# Mutations in a minibinder against an arthropod sulfhydryl oxidase

The target is a sulfhydryl oxidase from Arthropoda, or possibly one domain of it.

Target sequence: MPLNIKQFYDSNTHSDNDYPGSRRASSTPEEKPCRACSDFKSWSAASNSIFHPLFQDESKKKEVECPLNKSELGNQTWGFLHTMAAYFPDKPSTDDQRDMAQFLRLFSKFYPCPTCARDFTKLIEKEPPRTSSQTELKHWLCWAHNQVNKKLGKPKFDCSKLDERWKYGWKDGSCDV

Starting binder sequence: MKEKLPSEEFYALLDRLYAKYMNNEEGDDPESFRAVSDLVESLMDIYEAGAMDAEEMRELIESLL

The predicted pose of the binder on its target:
């Protein structure tokens, strides 16, 4: 059976630095803005406009890879979590069950948006992750995601479509290459 | 001697059961999610134990849909 490329432990460049989302308190009088905590899309542009008089940078910003803002980080995080759940074992070992539940708790603790982290921790406390099967985990995650969507005023995702959205692609073939 | 449901069909029925509870009500209610999840866990235990043949299991789950 071919290896699932999305489960491959990719060598993305994030691992070259200290782990992001450290629990270190912000206690200094001069704080750096938390990009992962806001949806301020013009962060990089605002920085350029203050110290760069040229206007030609706008077209280059579309091709530049920048730090994620709150919304971008959230979207990628859900993509990771849903994909992980979609490939969780159908019949996980007792150790896998315990480790997945612990992973989600620790993930919530180290998530770099404090209000987001607190909200996700509250969801876990209200309904602990169901890790005794892939089926339970993926539906628990869908439920948790829809709790967040409701709070954000976003449309509810149909949890009957999880495998199409996160594992196999839509049945109409639009995800085919 | 009757066989249990094929695994793919069993899990497809469980997905439908979750969808019923998650889509038909305000599926935001944590007690409703807990109830369906506890039911699903029980059904998986019965399935893995081989305690029901395919017709019995199909009829049971369809009666809950």
């Amino acid at each position: 059976m071919p290896l699932n490329i999305k489960q491959f432990y990719d060598s993305n460049t994030h691992s070259d630095n200290d782990y992001p989302g450290s629990r270190r308190a912000s206690s200094t009088p001069e704080e750096k803005p938390c990009r992962a905590c806001s949806d301020f899309k013009s962060w990089s542009a605002a920085s350029n406009s203050i110290f760069h008089p040229l206007f030609q940078d706008e077209s280059k910003k579309k091709e530049v890879e920048c730090p994620l803002n709150k919304s971008e980080l959230g979207n990628q995080t859900w993509g990771f979590l849903h994909t992980m759940a979609a490939y969780f074992p159908d019949k996980p070992s007792t150790d896998d069950q315990r480790d997945m539940a612990q992973f989600l708790r620790l993930f919530s603790k180290f998530y770099p948006c404090p209000t987001c982290a607190r909200d996700f921790t509250k969801l876990i406390e209200k309904e602990p992750p169901r890790t005794s099967s892939q089926t339970e985990l993926k539906h628990w995650l869908c439920w948790a995601h829809n709790q967040v969507n409701k709070k954000l005023g976003k449309p509810k995702f149909d949890c009957s479509k999880l495998d199409e959205r996160w594992k196999y692609g839509w049945k109409d073939g639009s995800c085919d290459v | 001697m009757k066989e249990k449901l094929p695994s793919e069909e069993f899990y497809a029925l469980l997905d439908r059961l979750y969808a019923k509870y998650m889509n038909n009500e305000e599926g935001d209610d944590p007690e409703s999610f807990r109830a369906v999840s506890d039911l699903v866990e029980s059904l998986m235990d019965i399935y893995e134990a081989g305690a029901m043949d395919a017709e019995e299991m199909r009829e049971l789950i369809e009666s809950l849909l």

None of these binders has been made or assayed, so all structures and binding effects are computed predictions.

(1) P30->D mutates a proline in binder helix 2 that rests against target K126, E127 and W143. The variant is predicted to bind far worse than the starting design, which remains the incumbent, the best design so far. No reliable pose emerges. A carboxylate is probably ill suited to a site bordered by an aromatic ring and another acid.

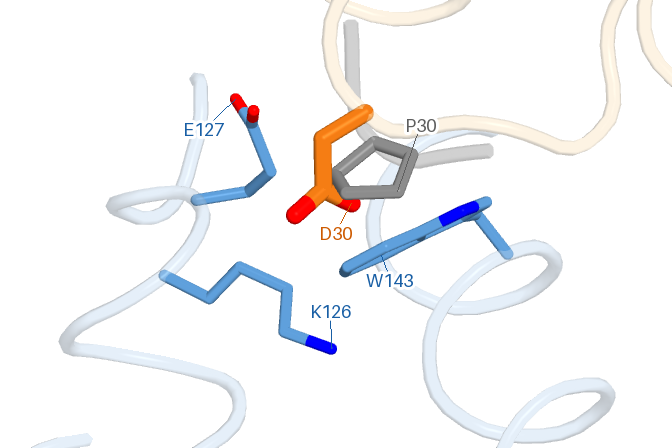
P30->D overlaid on the incumbent's pose, with the old side chain gray, the new one orange and target K126, E127 and W143 blue. Only one of the repeated predictions is pictured each time, with dashes for its possible hydrogen bonds; the text goes by what most predictions agree on, which may be fewer bonds.

(2) D15->N neutralizes a helix 1 aspartate that forms a salt bridge with target K138 and lies near target D163. Predicted binding is far worse, and the binder's placement is uncertain. Because asparagine is similar in size, the result suggests that attraction to the lysine outweighs repulsion from the nearby acid.

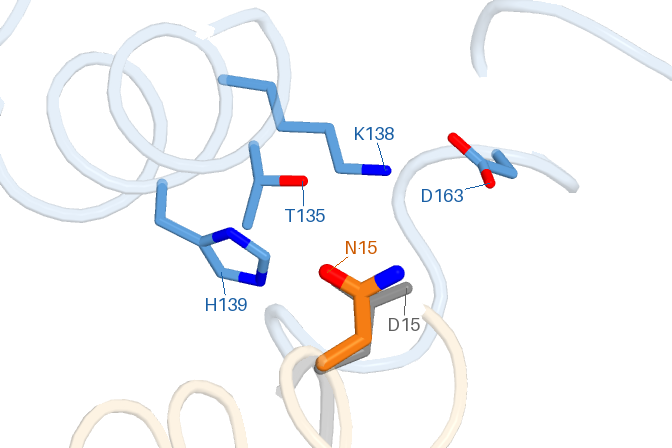
D15->N on the incumbent's pose, with target K138, H139 and D163.

(3) M22->A shortens a helix 1 residue that lies against target W143 and C159 and makes a backbone hydrogen bond to target K156. This variant is predicted to bind far worse and has no dependable pose. Alanine retains the backbone groups, so lost nonpolar contact is the likelier cause.

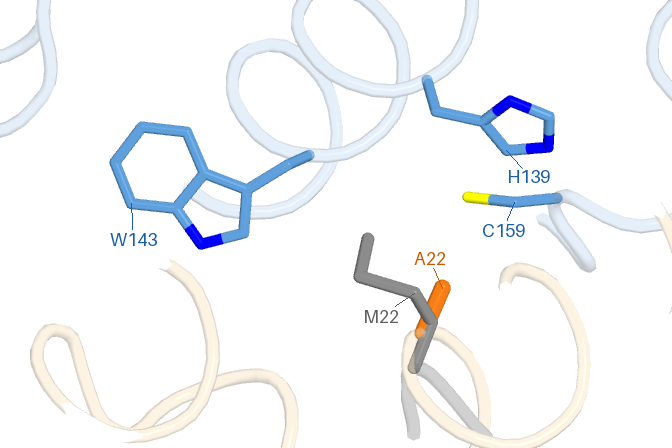
M22->A on the incumbent's pose, with target H139, W143 and C159.

(4) E31->V replaces a helix 2 glutamate that only grazes target E127. Binding is predicted to be far worse, with the complex poorly defined. So slight a contact does not explain the loss, although valine's low helix propensity might contribute.

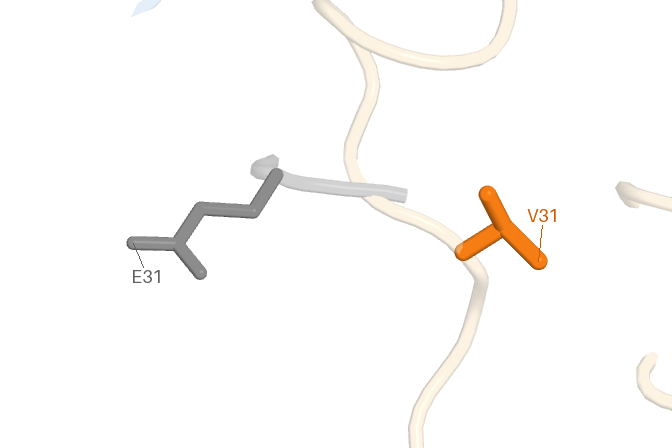
E31->V on the incumbent's pose, with no target residue near enough to draw.

(5) D15->S puts a small hydroxyl side chain in place of the aspartate paired with target K138. The variant is predicted to bind far worse and cannot be placed reliably. As with asparagine, the missing negative charge is a plausible reason.

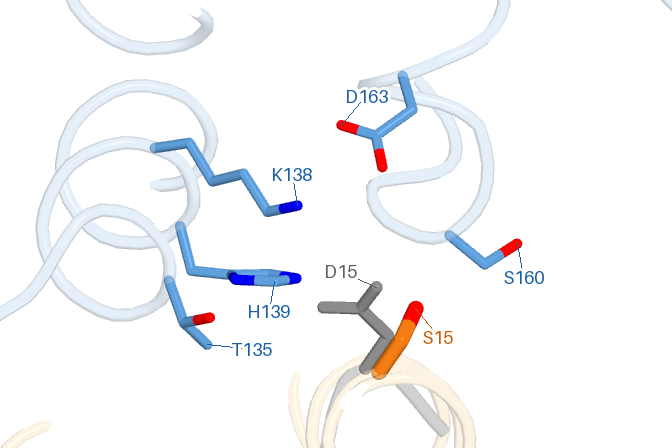
D15->S on the incumbent's pose, with target K138, H139 and D163.

(6) D15->K and D38->Y replace acids in helices 1 and 2 that form salt bridges with target K138 and R130, respectively. Together they are predicted to make binding far worse, leaving no trustworthy pose. Removing both pairings and placing lysine near lysine probably hurts, but the two effects cannot be separated.

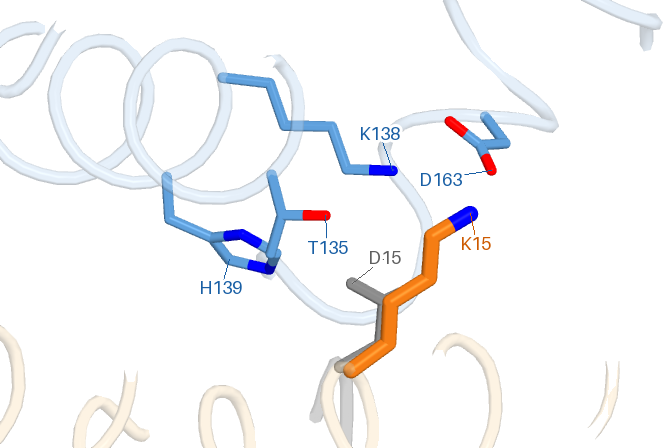
D15->K on the incumbent's pose, with target K138, H139 and D163.

(7) D28->A and F33->I alter the binder's loop and helix 2. D28 makes a salt bridge with target K150 and a backbone hydrogen bond to target Q147, while F33 nestles against target H139, W140 and W143. The double mutant is predicted to bind far worse, and its contacts are unresolved. Isoleucine may fit the aromatic patch poorly, though the lost loop charge could also matter.

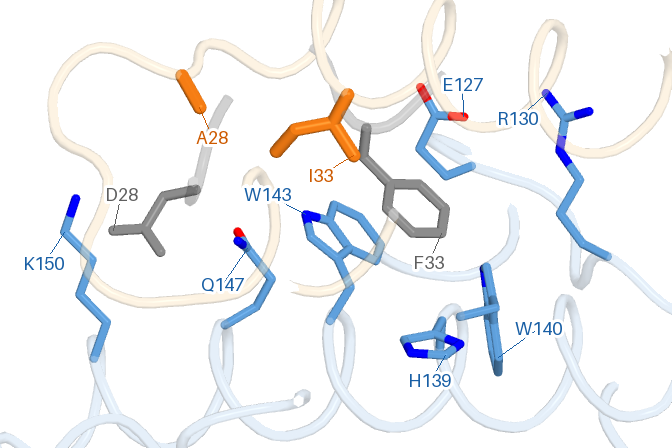
D28->A and F33->I on the incumbent's pose, with target H139, W140, W143, Q147 and K150.

(8) S7->K lengthens a helix 1 residue that has no consistent contact with the target. The variant is predicted to bind far better and becomes the incumbent. K7 just reaches target D90, while binder A19 and P30 lose contact with target S160 and E127, respectively. Charge attraction may help, but such a light touch does not fully explain so large a gain.

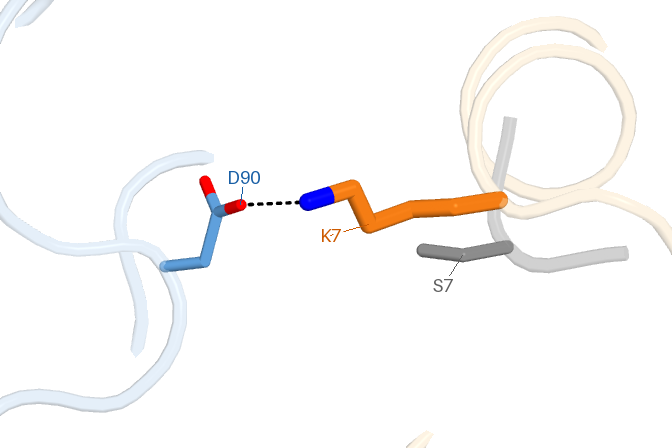
S7->K beside target D90.

(9) Y18->H substitutes a smaller ring for the helix 1 tyrosine lying against target H139. Predicted binding is worse, so tyrosine stays. H18 keeps that contact and hydrogen-bonds to target E136, and binder A19, G27 and E41 gain contacts elsewhere. These additions do not account for the decline; the larger tyrosine ring may simply cover the site better.

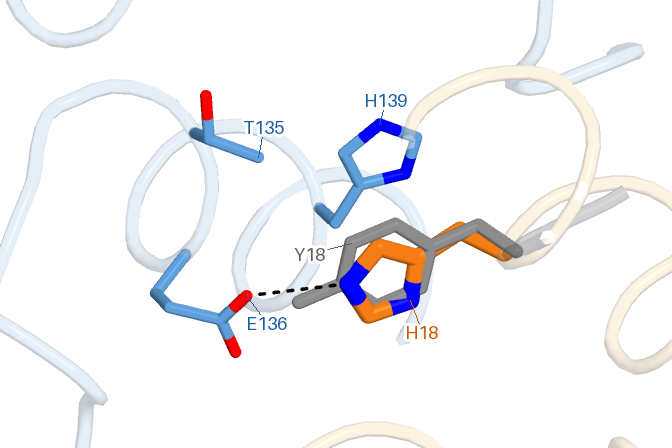
Y18->H with target T135, E136 and H139.

(10) P30->L replaces the helix 2 proline, which in the incumbent leans on target W143. This variant is predicted to bind better and is carried forward. L30 reaches target K126 and E127 as well as W143, although binder M22 loses its contact with that tryptophan and binder D28 its bonds to target Q147 and K150. The larger nonpolar side chain probably fills the site well enough to offset those losses.

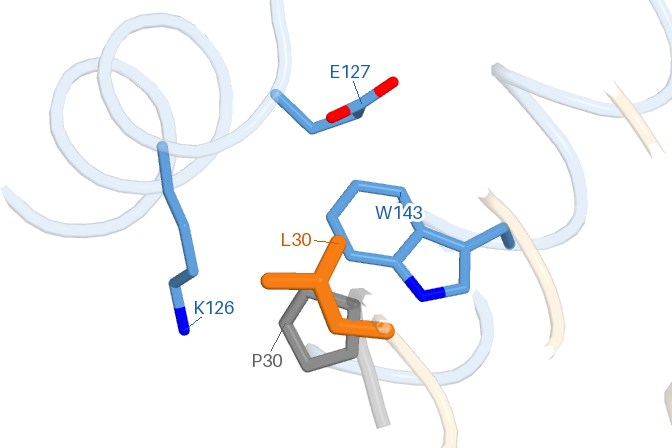
P30->L with target K126, E127 and W143.

(11) E41->R and M44->E change successive turns of helix 2. E41 sits against the like-charged target E136, and M44 brushes target S133 and T135. With both mutations the design is predicted to bind better, making it the new incumbent. R41 forms a salt bridge with target E136 and hydrogen-bonds to the backbone of target S132. E44 hydrogen-bonds to target S133 but is itself near target E136. Turning repulsion into attraction at position 41 is a plausible benefit, though neither mutation is examined alone.

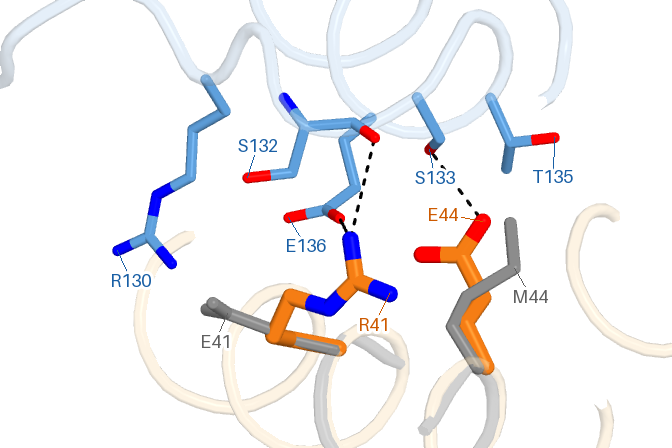
E41->R and M44->E with target S132, S133, T135 and E136.

(12) Y11->F removes the hydroxyl from a helix 1 ring touching target D90. Predicted binding is essentially unchanged, and the incumbent stands. F11 keeps the contact, binder E44 settles against target E136, and binder K7 loses the salt bridge it now makes with target D90. The hydroxyl appears dispensable.

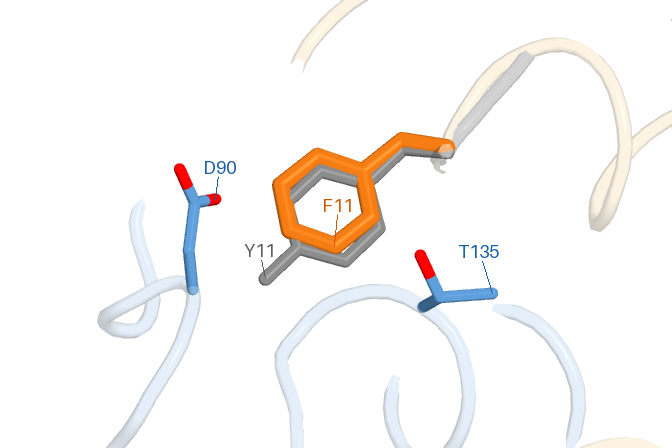
Y11->F with target D90 and T135, the incumbent overlaid on the variant's pose.

(13) D15->W and Y18->H both affect helix 1. D15 pairs with target K138 and hydrogen-bonds to target H139, against which Y18 also rests. The variant is predicted to bind far worse. Both new rings touch target H139 and C159, and W15 also meets target K138 and L162. Binder A19, N23 and N24 gain contacts, while binder Y11 and E48 lose theirs. Added packing seemingly cannot replace the salt bridge, although Y18->H, unfavorable alone earlier, may share responsibility.

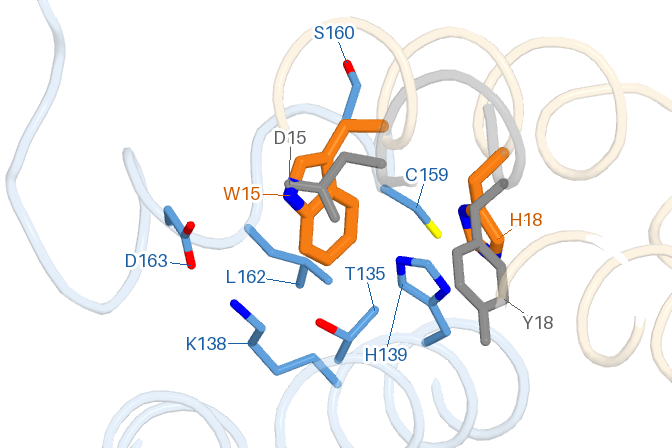
D15->W and Y18->H with target K138, H139, C159 and L162.

(14) Y18->D exchanges the ring beside target H139 for a short acid. The prediction is for far worse binding, without a credible pose. Taken with the histidine result, this suggests that tyrosine's broad surface matters; a negative charge near target E136 may add a penalty.

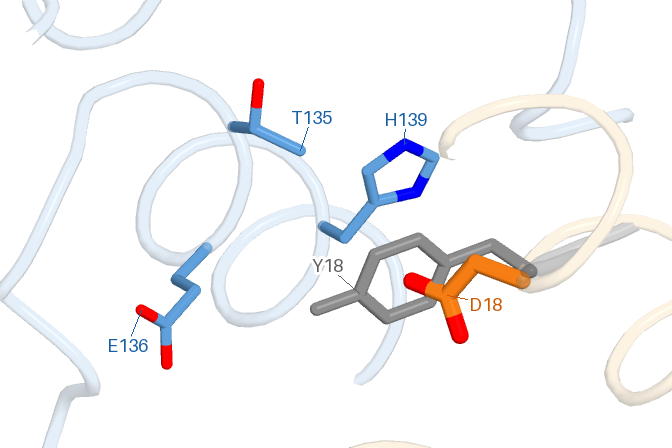
Y18->D on the incumbent's pose, with target T135, E136 and H139.

(15) N23->K mutates a helix 1 residue in marginal contact with target K156 and D158. The variant is predicted to bind about as well as the incumbent and is not retained. K23 finds no lasting partner, while binder E44 gains contact with target E136. Position 23 appears peripheral in this design.

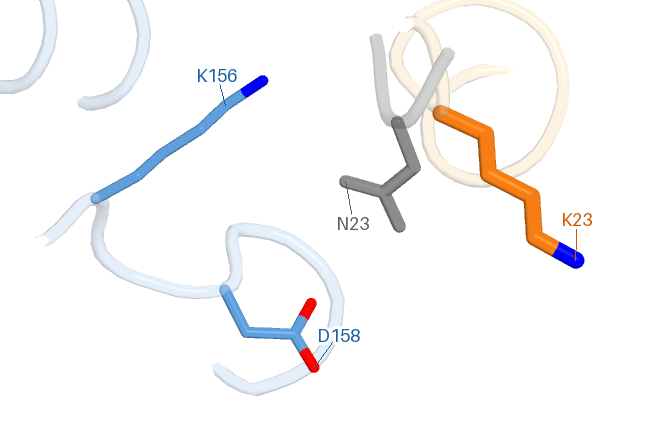
N23->K with target K156 and D158.

(16) E48->Y replaces a helix 2 glutamate lying alongside target K91. Predicted binding hardly moves, so glutamate stays. Tyrosine lies against the same lysine, suggesting that this contact does not require a negative charge.

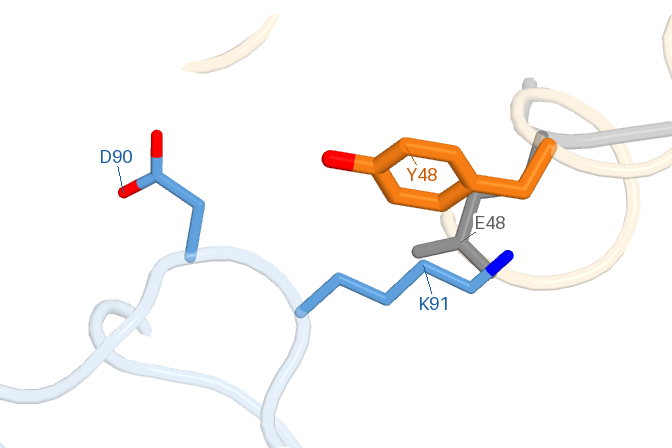
E48->Y with target D90 and K91.

(17) Y18->W and R34->Y change one residue in each of helices 1 and 2. Y18 contacts target H139, while R34 forms a salt bridge with target E127 and hydrogen-bonds to the backbone of target K126. The combination is predicted to bind far worse, and no clear pose results. Loss of arginine's polar contacts, crowding by tryptophan, or both could be responsible.

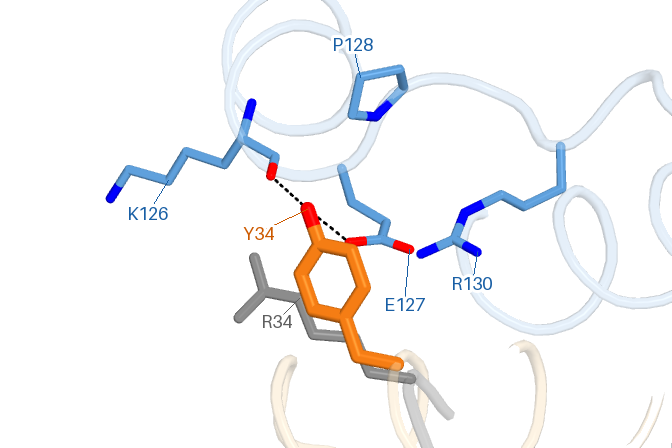
R34->Y with target K126, E127, P128 and R130.

(18) E48->D shortens the acid next to target K91. Little change in binding is predicted, and the incumbent is kept. D48 forms a salt bridge with that lysine, but the pairing apparently adds little, perhaps because water competes for both charges.

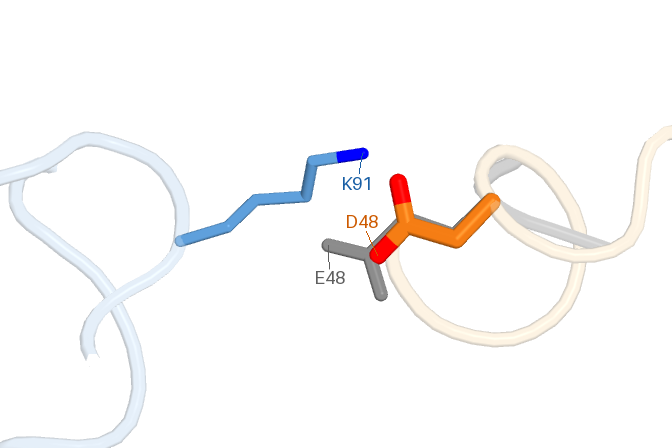
E48->D beside target K91.

The best design overall carries S7->K, P30->L, E41->R and M44->E. It is predicted to bind far better than the starting design, and its interface is modelled with confidence.

Final binder sequence: MKEKLPKEEFYALLDRLYAKYMNNEEGDDLESFRAVSDLVRSLEDIYEAGAMDAEEMRELIESLL

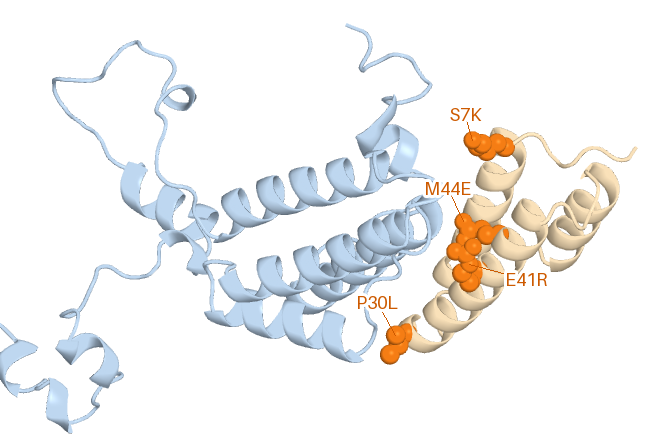
The final complex, with the target pale blue, the binder pale orange and the mutated side chains as orange spheres.

The predictions favor a binder that covers target H139, W140 and W143 with nonpolar and aromatic side chains. Leucine suits binder position 30 and tyrosine position 18. Binder F33 touches this whole aromatic patch, though its contribution is not isolated, and methionine is preferred to alanine at position 22 in the starting design.

Around this patch, the predictions favor complementary charges. The clearest cases are aspartate at binder position 15, facing target K138, and lysine at position 7, facing target D90. Binder R34, D38 and R41 pair with target E127, R130 and E136, respectively, and binder E44 hydrogen-bonds to target S133, but these positions are varied only in double mutants.

Binder positions 11, 23 and 48 tolerate the substitutions tried without predicted gain. The changes to avoid, on these predictions, are removing the acid at 15, introducing aspartate at 18 or 30, shrinking the side chains at 18 or 22, and placing valine at 31.